Mutating a minibinder against a Tat pathway signal sequence domain protein

The target was a Tat pathway signal sequence domain protein from Alphaproteobacteria.

Target sequence: MRRRTALIGLALGGAALSMPRLVLAKTPEVYANSNNQLFNEGFDPVGYFTDGATVRGDASIATTYRGAIINFASESNRDTFLADPDTYFPRYGGYCAFAMAHNAIAPTVPEAWTIHTDGRLYLNFSLGVRDEWRKDPDGYIALADPNWPGILDR

Starting binder: QREFRELVERFPERNPNYRAILSLMLKDPSVSYESVLRFLEVILEQVSDPEDRRLVERMMRLVREAMQ

Modelled complex:
């Protein structure tokens, strides 16, 4: 019984998951500097959660995540990230959450951050865009969620 | 900057709604010319309509000229 179900499930699941999505997409899955692939201008994504502020990472304390280089302020922060990347990596690949609500791709800056009541990190294009997004985060998230990650193939 | 605003207003309000984001950007004193160029470059990579692309290219030229 288990062998028949496993064979069918493996064949269908394996083919769908093996597609190299990143190779086919125009837009990178993670927002990063196109010259050096550096995420978030080298600011530590865990630092927002631990310090409630922008925290500059150290290039000697880094990891590669979905084609981008993430610098961390400490080995502890890197370990924290690697244990649970989904929690600590900003939603929408680190692209602007306000733009995502408008079905658009836009860059972000490290200072325009919010940790929302859902426990997740959101980045915006600018402080002014962040202030607008903060007027209705749940509303913008509801608009953004259906667009991500399918927007990467458009 | 008046010409840039006029170009933003010619950008259609449709899906994706770049006009909404660009309009908010114009009111935001925290946005640098470099940040504007970075966003316009991203838009140019996403937009296929020839008239929309021409508008973005004009906006980029205006920003580059203002940086000199």

Every structure and change in binding described here was predicted by computation, not measured.

The first mutant was L24M, in binder helix 2, where Leu24 lay against the target's Phe98, Val129 and Glu132. Compared with the starting design, the first incumbent, it produced looser predicted binding. Methionine lost Val129, suggesting that branched leucine fitted this patch better.

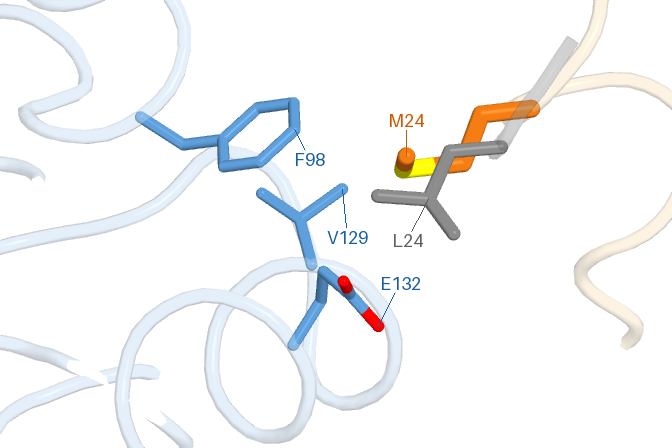
L24M, with the old side chain gray, the new one orange, and target Phe98, Val129 and Glu132 blue. These views use one predicted model apiece and draw its polar contacts as dashes; a bond that most other predictions lack is treated as absent in the text.

E6R reversed a charge in helix 1, at a position with no lasting target contact. It made for an essentially unchanged binder in the prediction. Arginine made no lasting contact either, which probably explained the indifference, and Glu6 stayed.

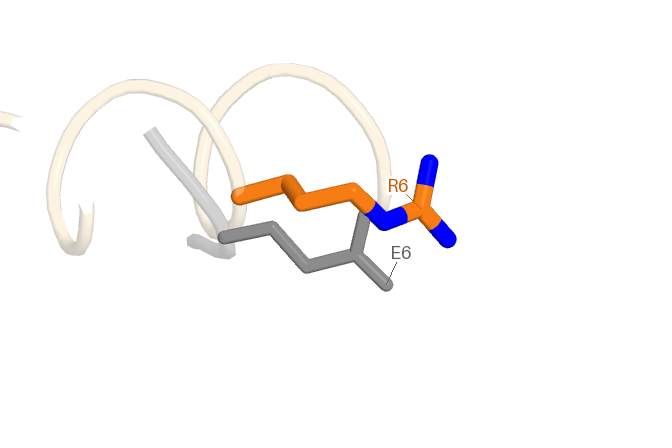
E6R, with no target residue near enough to draw.

P16S+A20N+Q46N changed Pro16, which rested on target Asn103 and Ala104; Ala20, which grazed target His102; and Gln46, which hydrogen-bonded to target Thr27. The combination was predicted to make the design bind far worse. No reliable binding arrangement emerged, and no single mutation could be blamed.

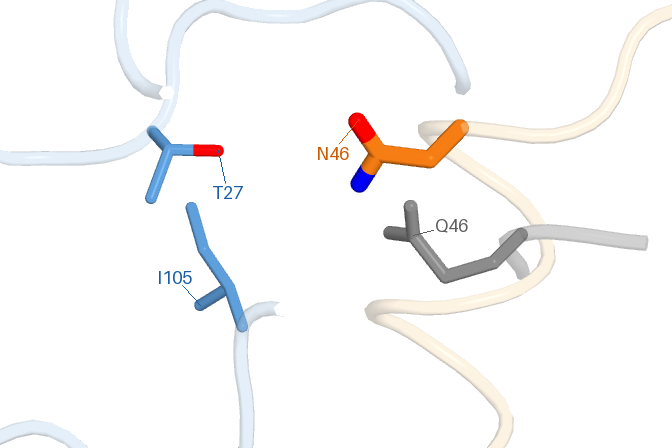
Q46N beside target Thr27 and Ile105.

L24I+D28T+F39L altered Leu24 along with Asp28, which hydrogen-bonded to target Ser126 and Gly128, and Phe39, which touched target Ala106, Pro107 and Phe125. Relative to the incumbent, it produced far looser predicted binding. The mutant could not be placed with confidence, leaving the individual effects unknown.

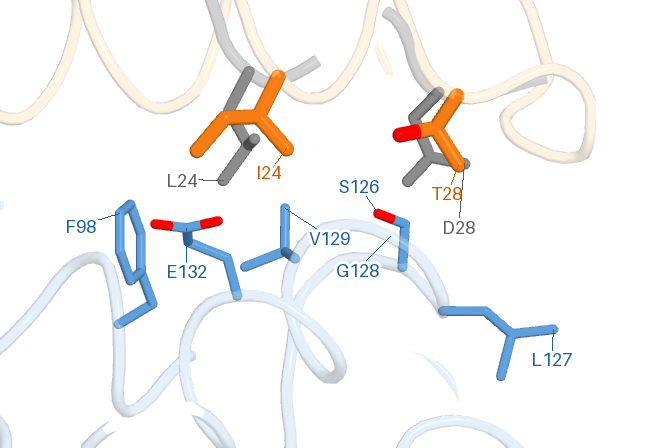
L24I and D28T laid onto the incumbent's pose, near target Phe98, Ser126, Gly128 and Val129.

S35P replaced a helix 3 serine that touched target Phe125. It made for a far worse predicted binder. Proline still met Phe125, but binder Ser30 lost target Leu127. Lacking a backbone amide hydrogen, proline may have distorted the helix and the preceding loop.

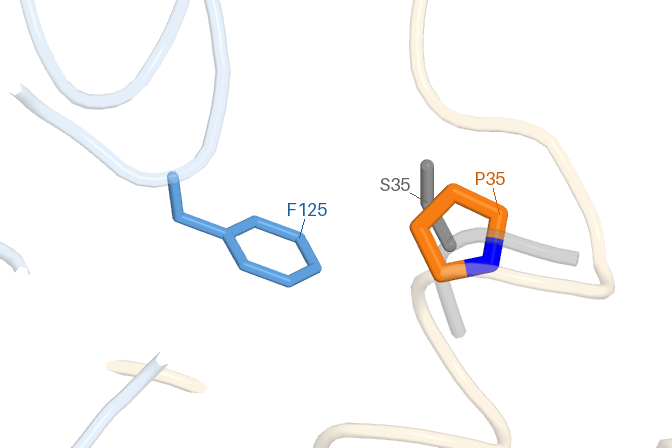
S35P beside target Phe125.

P16I exchanged the loop proline that sat on target Asn103 and Ala104. As modelled, it made the design bind far worse. Isoleucine held no steady contact, binder Asn15 lost target Asn103, and binder Asn17 traded its backbone-to-backbone hydrogen bond with target His102 for another bond to that backbone. Proline's rigidity probably kept this loop in register.

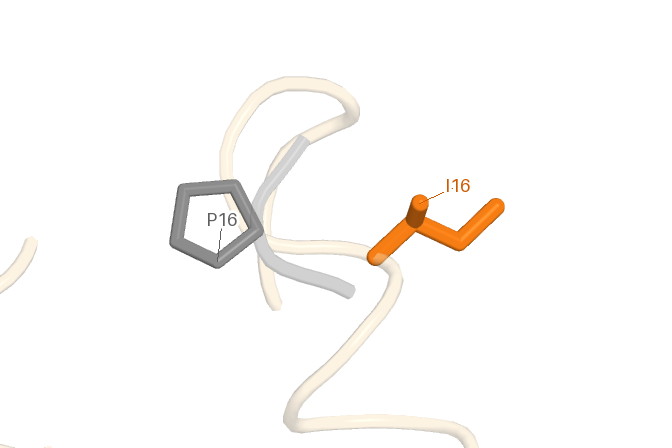
P16I, with the old binder laid onto the new pose and no target residue near enough to draw.

F39V shortened the helix 3 side chain covering target Ala106, Pro107 and Phe125. Compared with the incumbent, it produced looser computed binding. Valine lost Ala106. Binder Ile21 gained Phe125, but binder Val31 and Ser35 lost it, and binder Ser30 left target Leu127. A short, beta-branched residue may have seated the helix poorly.

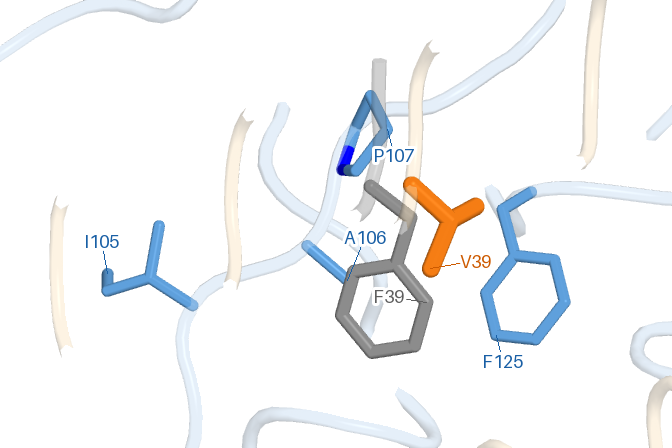
F39V among target Ile105, Ala106, Pro107 and Phe125.

I21Q put an amide in helix 2, where isoleucine touched target Phe98, Ala99 and His102. It made for a worse predicted binder. Glutamine hydrogen-bonded to the Ala99 backbone but gave up the packing, apparently a poor trade on this largely nonpolar patch.

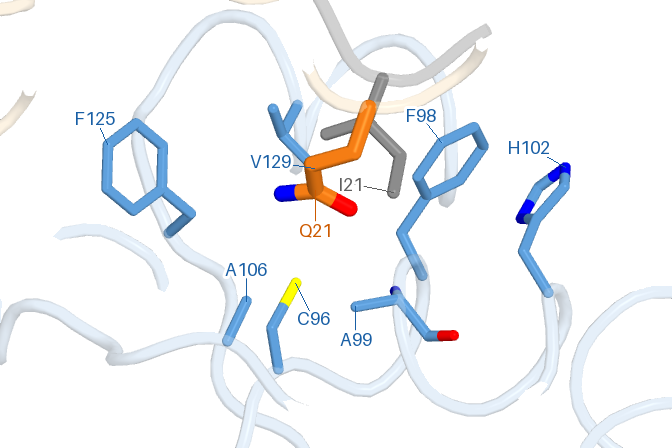
I21Q with target residues including Phe98, Ala99 and His102.

R19K+V42S+E57R changed two residues without steady target contacts, plus Val42 of helix 3, which leaned on target Ile105. It was predicted to make the design bind better, and this mutant became the incumbent. Ser42 hydrogen-bonded to the Ile105 backbone, while Lys19 and Arg57 remained unengaged. A small hydroxyl satisfying exposed backbone was a plausible reason, although V42S was never tested alone.

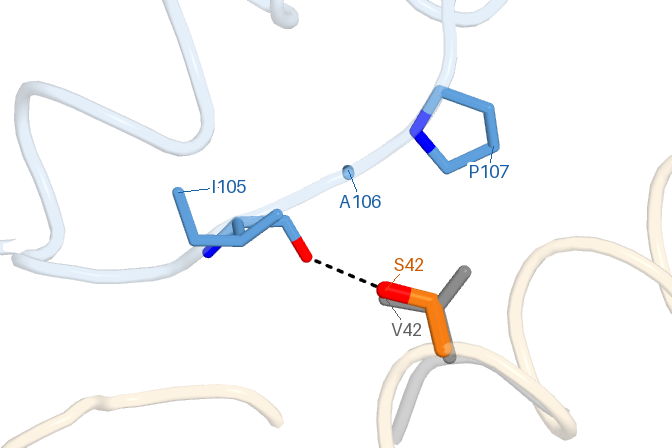
V42S beside target Ile105, Ala106 and Pro107.

A20G+S35D+R57E altered Ala20, now resting on target His102, and Ser35, on target Phe125, and restored glutamate at the noncontacting position 57. Against the new incumbent, it produced far looser predicted binding. Asp35 kept Phe125, but Gly20 lost His102, and binder Leu24, Ser30 and Phe39 lost contacts with target Val129, Leu127 and Pro107, respectively. Glycine may have loosened helix 2, though its effect was not isolated.

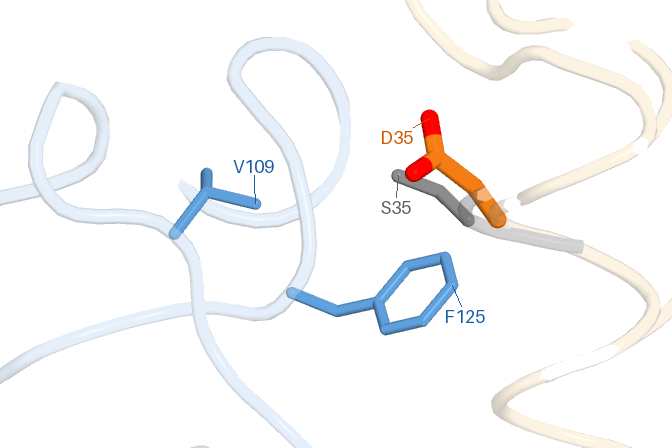
S35D beside target Val109 and Phe125.

I21A+L24M+F39W changed Ile21 and Leu24, which shared target Phe98, and Phe39, which covered target Ala106, Pro107 and Phe125. It made for a far worse binder by prediction. No trustworthy complex emerged. Removing bulk from one helix while adding it to another may have spoiled the fit.

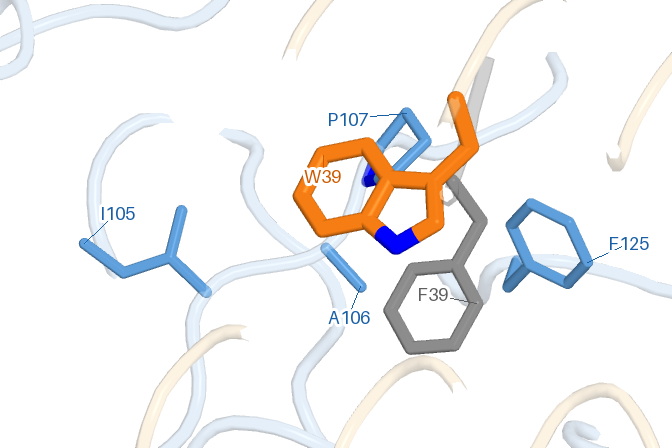
F39W among target Ile105, Ala106, Pro107 and Phe125.

N15T replaced the loop asparagine that hydrogen-bonded to target Asn103. In the calculation, it made the design bind far worse. Threonine found no steady partner and the binder sat differently, suggesting that asparagine's longer amide side chain helped set the orientation.

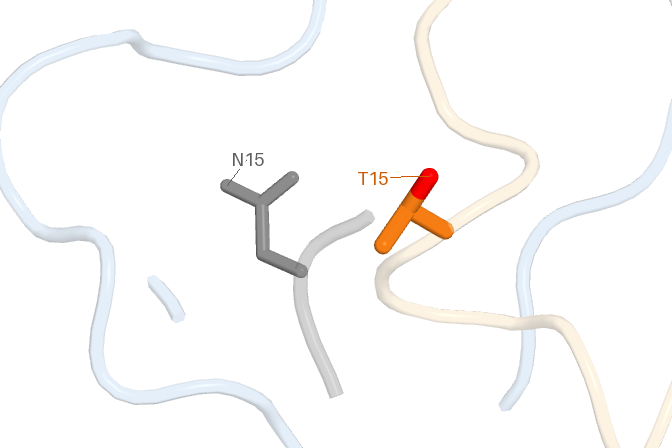
N15T, with the old binder laid onto the new pose and no target residue within drawing range.

S32T+S35D+E45A changed Ser35, on target Phe125, and two residues without lasting contacts, loop Ser32 and helix 3 Glu45. Compared with the incumbent, it produced looser modelled binding. Asp35 retained Phe125, Ala45 brushed the target's Leu24 and Ala25, and binder Ala20 lost target His102. These contacts did not reveal which mutation was responsible.

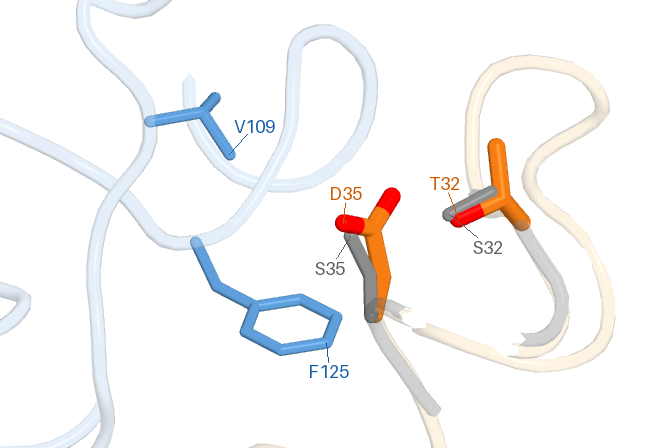
S35D and S32T with target Val109 and Phe125.

Y18K replaced the helix 2 tyrosine lying on target Ala104. It made for a far worse predicted binder, with no dependable placement on the target. A flexible, charged lysine probably could not substitute for the ring's broad packing surface.

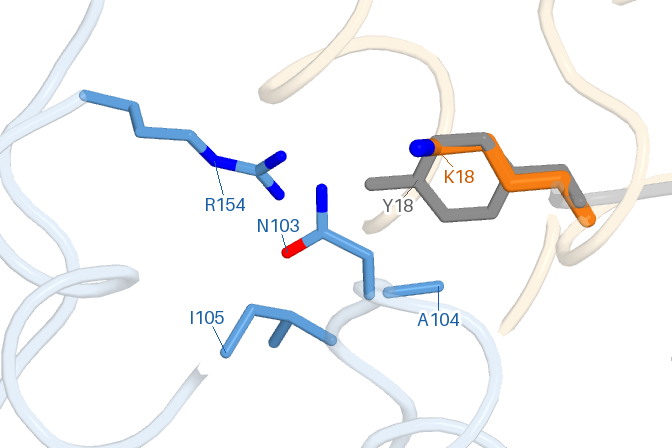
Y18K laid onto the incumbent's pose, with target Asn103, Ala104, Ile105 and Arg154.

V36F+F39N+R53N changed Val36, which skimmed target Phe125; Phe39, on target Ala106, Pro107 and Phe125; and the noncontacting Arg53 of helix 4. It was predicted to make the design bind far worse. The complex was too uncertain to interpret, though crowding at position 36 and polarity at position 39 were both possible causes.

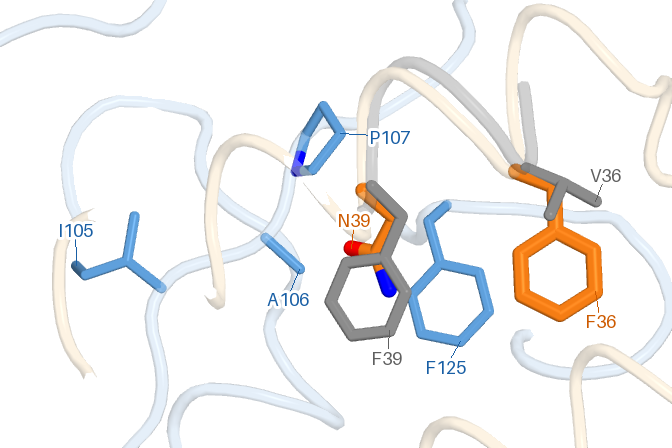
F39N and V36F with target Ile105, Ala106, Pro107 and Phe125.

D28L removed the loop carboxylate that hydrogen-bonded to target Ser126 and the backbone of target Gly128. Relative to the incumbent, it produced far looser predicted binding. No convincing bound arrangement remained. Leucine's side chain cannot make those bonds, so an anchor was probably lost.

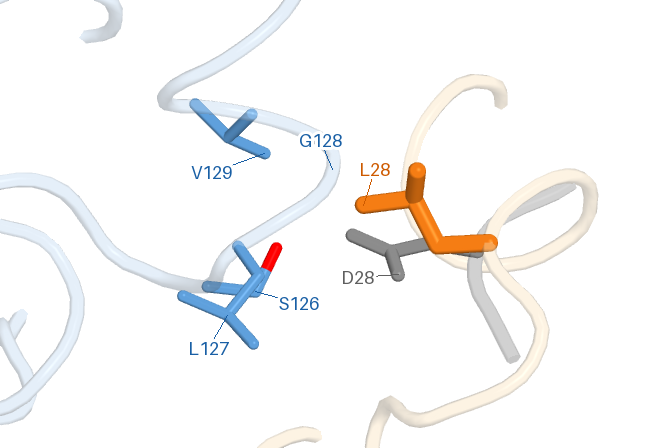
D28L laid onto the incumbent's pose, with target Ser126, Leu127, Gly128 and Val129.

F39L, now alone, replaced the ring touching target Ala106, Pro107 and Phe125. It made for a better predicted binder and was carried forward. Leucine kept only Phe125, and binder Pro16 lost target Asn103. However, binder Tyr18 gained packing against target Ile105 and a hydrogen bond to its backbone, and binder Ala20 reached target Phe98. Leucine, smaller than phenylalanine but longer and better suited to a helix than valine, may have let helix 2 settle closer. Its earlier appearance with L24I+D28T had therefore been a poor guide to its effect here.

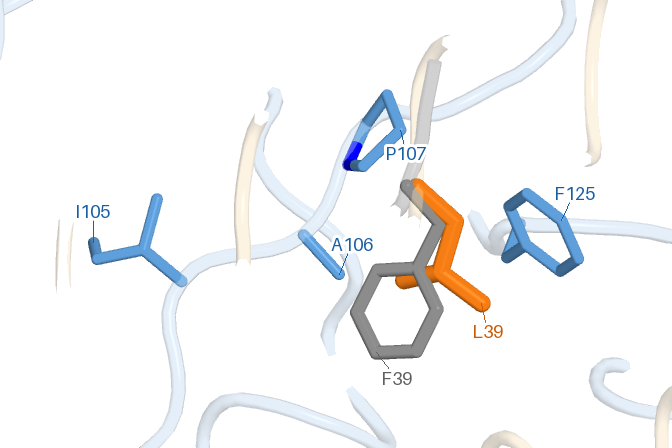
F39L among target Ile105, Ala106, Pro107 and Phe125.

A20P+L24F+S35D changed Ala20, on target Phe98 and His102; Leu24, on target Phe98, Val129 and Glu132; and Ser35, on target Phe125. The mutant was predicted to bind about as well as the incumbent, which stayed. All three positions kept their partners, and Phe24 added target Gly128. Binder Ile21 gained target Phe125 and Val129, while binder Asn17 exchanged its backbone pairing with target His102 for a bond to the backbone of target Asn103. Binder Asn15 lost its bond to Asn103, and binder Pro16 left target Ala104. Gains and losses may have cancelled.

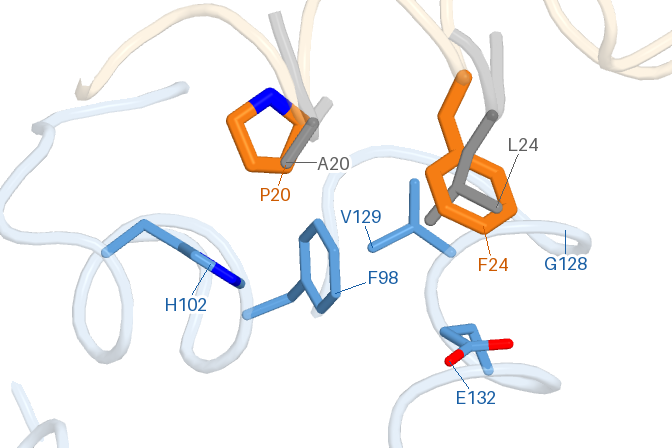
L24F and A20P with target Phe98, His102, Gly128, Val129 and Glu132.

The best design overall carried R19K+F39L+V42S+E57R. It was predicted to bind far better than the start, through a confidently modelled interface.

Final binder: QREFRELVERFPERNPNYKAILSLMLKDPSVSYESVLRLLESILEQVSDPEDRRLVRRMMRLVREAMQ

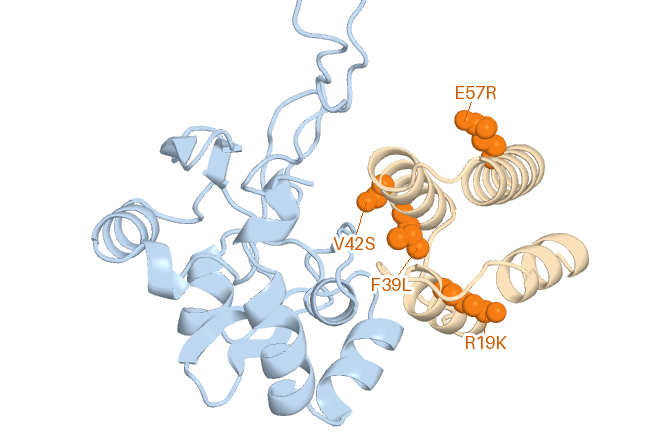
The final complex, with the target pale blue, the binder pale orange, and side chains differing from the start as orange spheres.

The predictions favored a binder with a nonpolar center and polar anchors around it. Binder Ile21 and Leu24 covered the patch around target Phe98, Tyr18 laid its ring on target Ala104 and Ile105, and Met25, Val31 and Leu39 gathered around target Phe125. At position 39, leucine was preferred to both phenylalanine and valine. Around this center, the favored binder kept Asn15, Pro16 and Asn17 against target His102 to Ala104, and the Asp28 carboxylate against target Ser126 and Gly128. Binder Ser42 and Gln46 added hydrogen bonds to target Ile105 and Thr27, although neither position was tested alone.

The predictions argued against threonine at binder position 15, isoleucine at 16, lysine at 18, glutamine at 21, methionine at 24, leucine at 28 and proline at 35. In general, they favored preserving loop shape and anchoring hydrogen bonds while matching nonpolar side chains to the available space.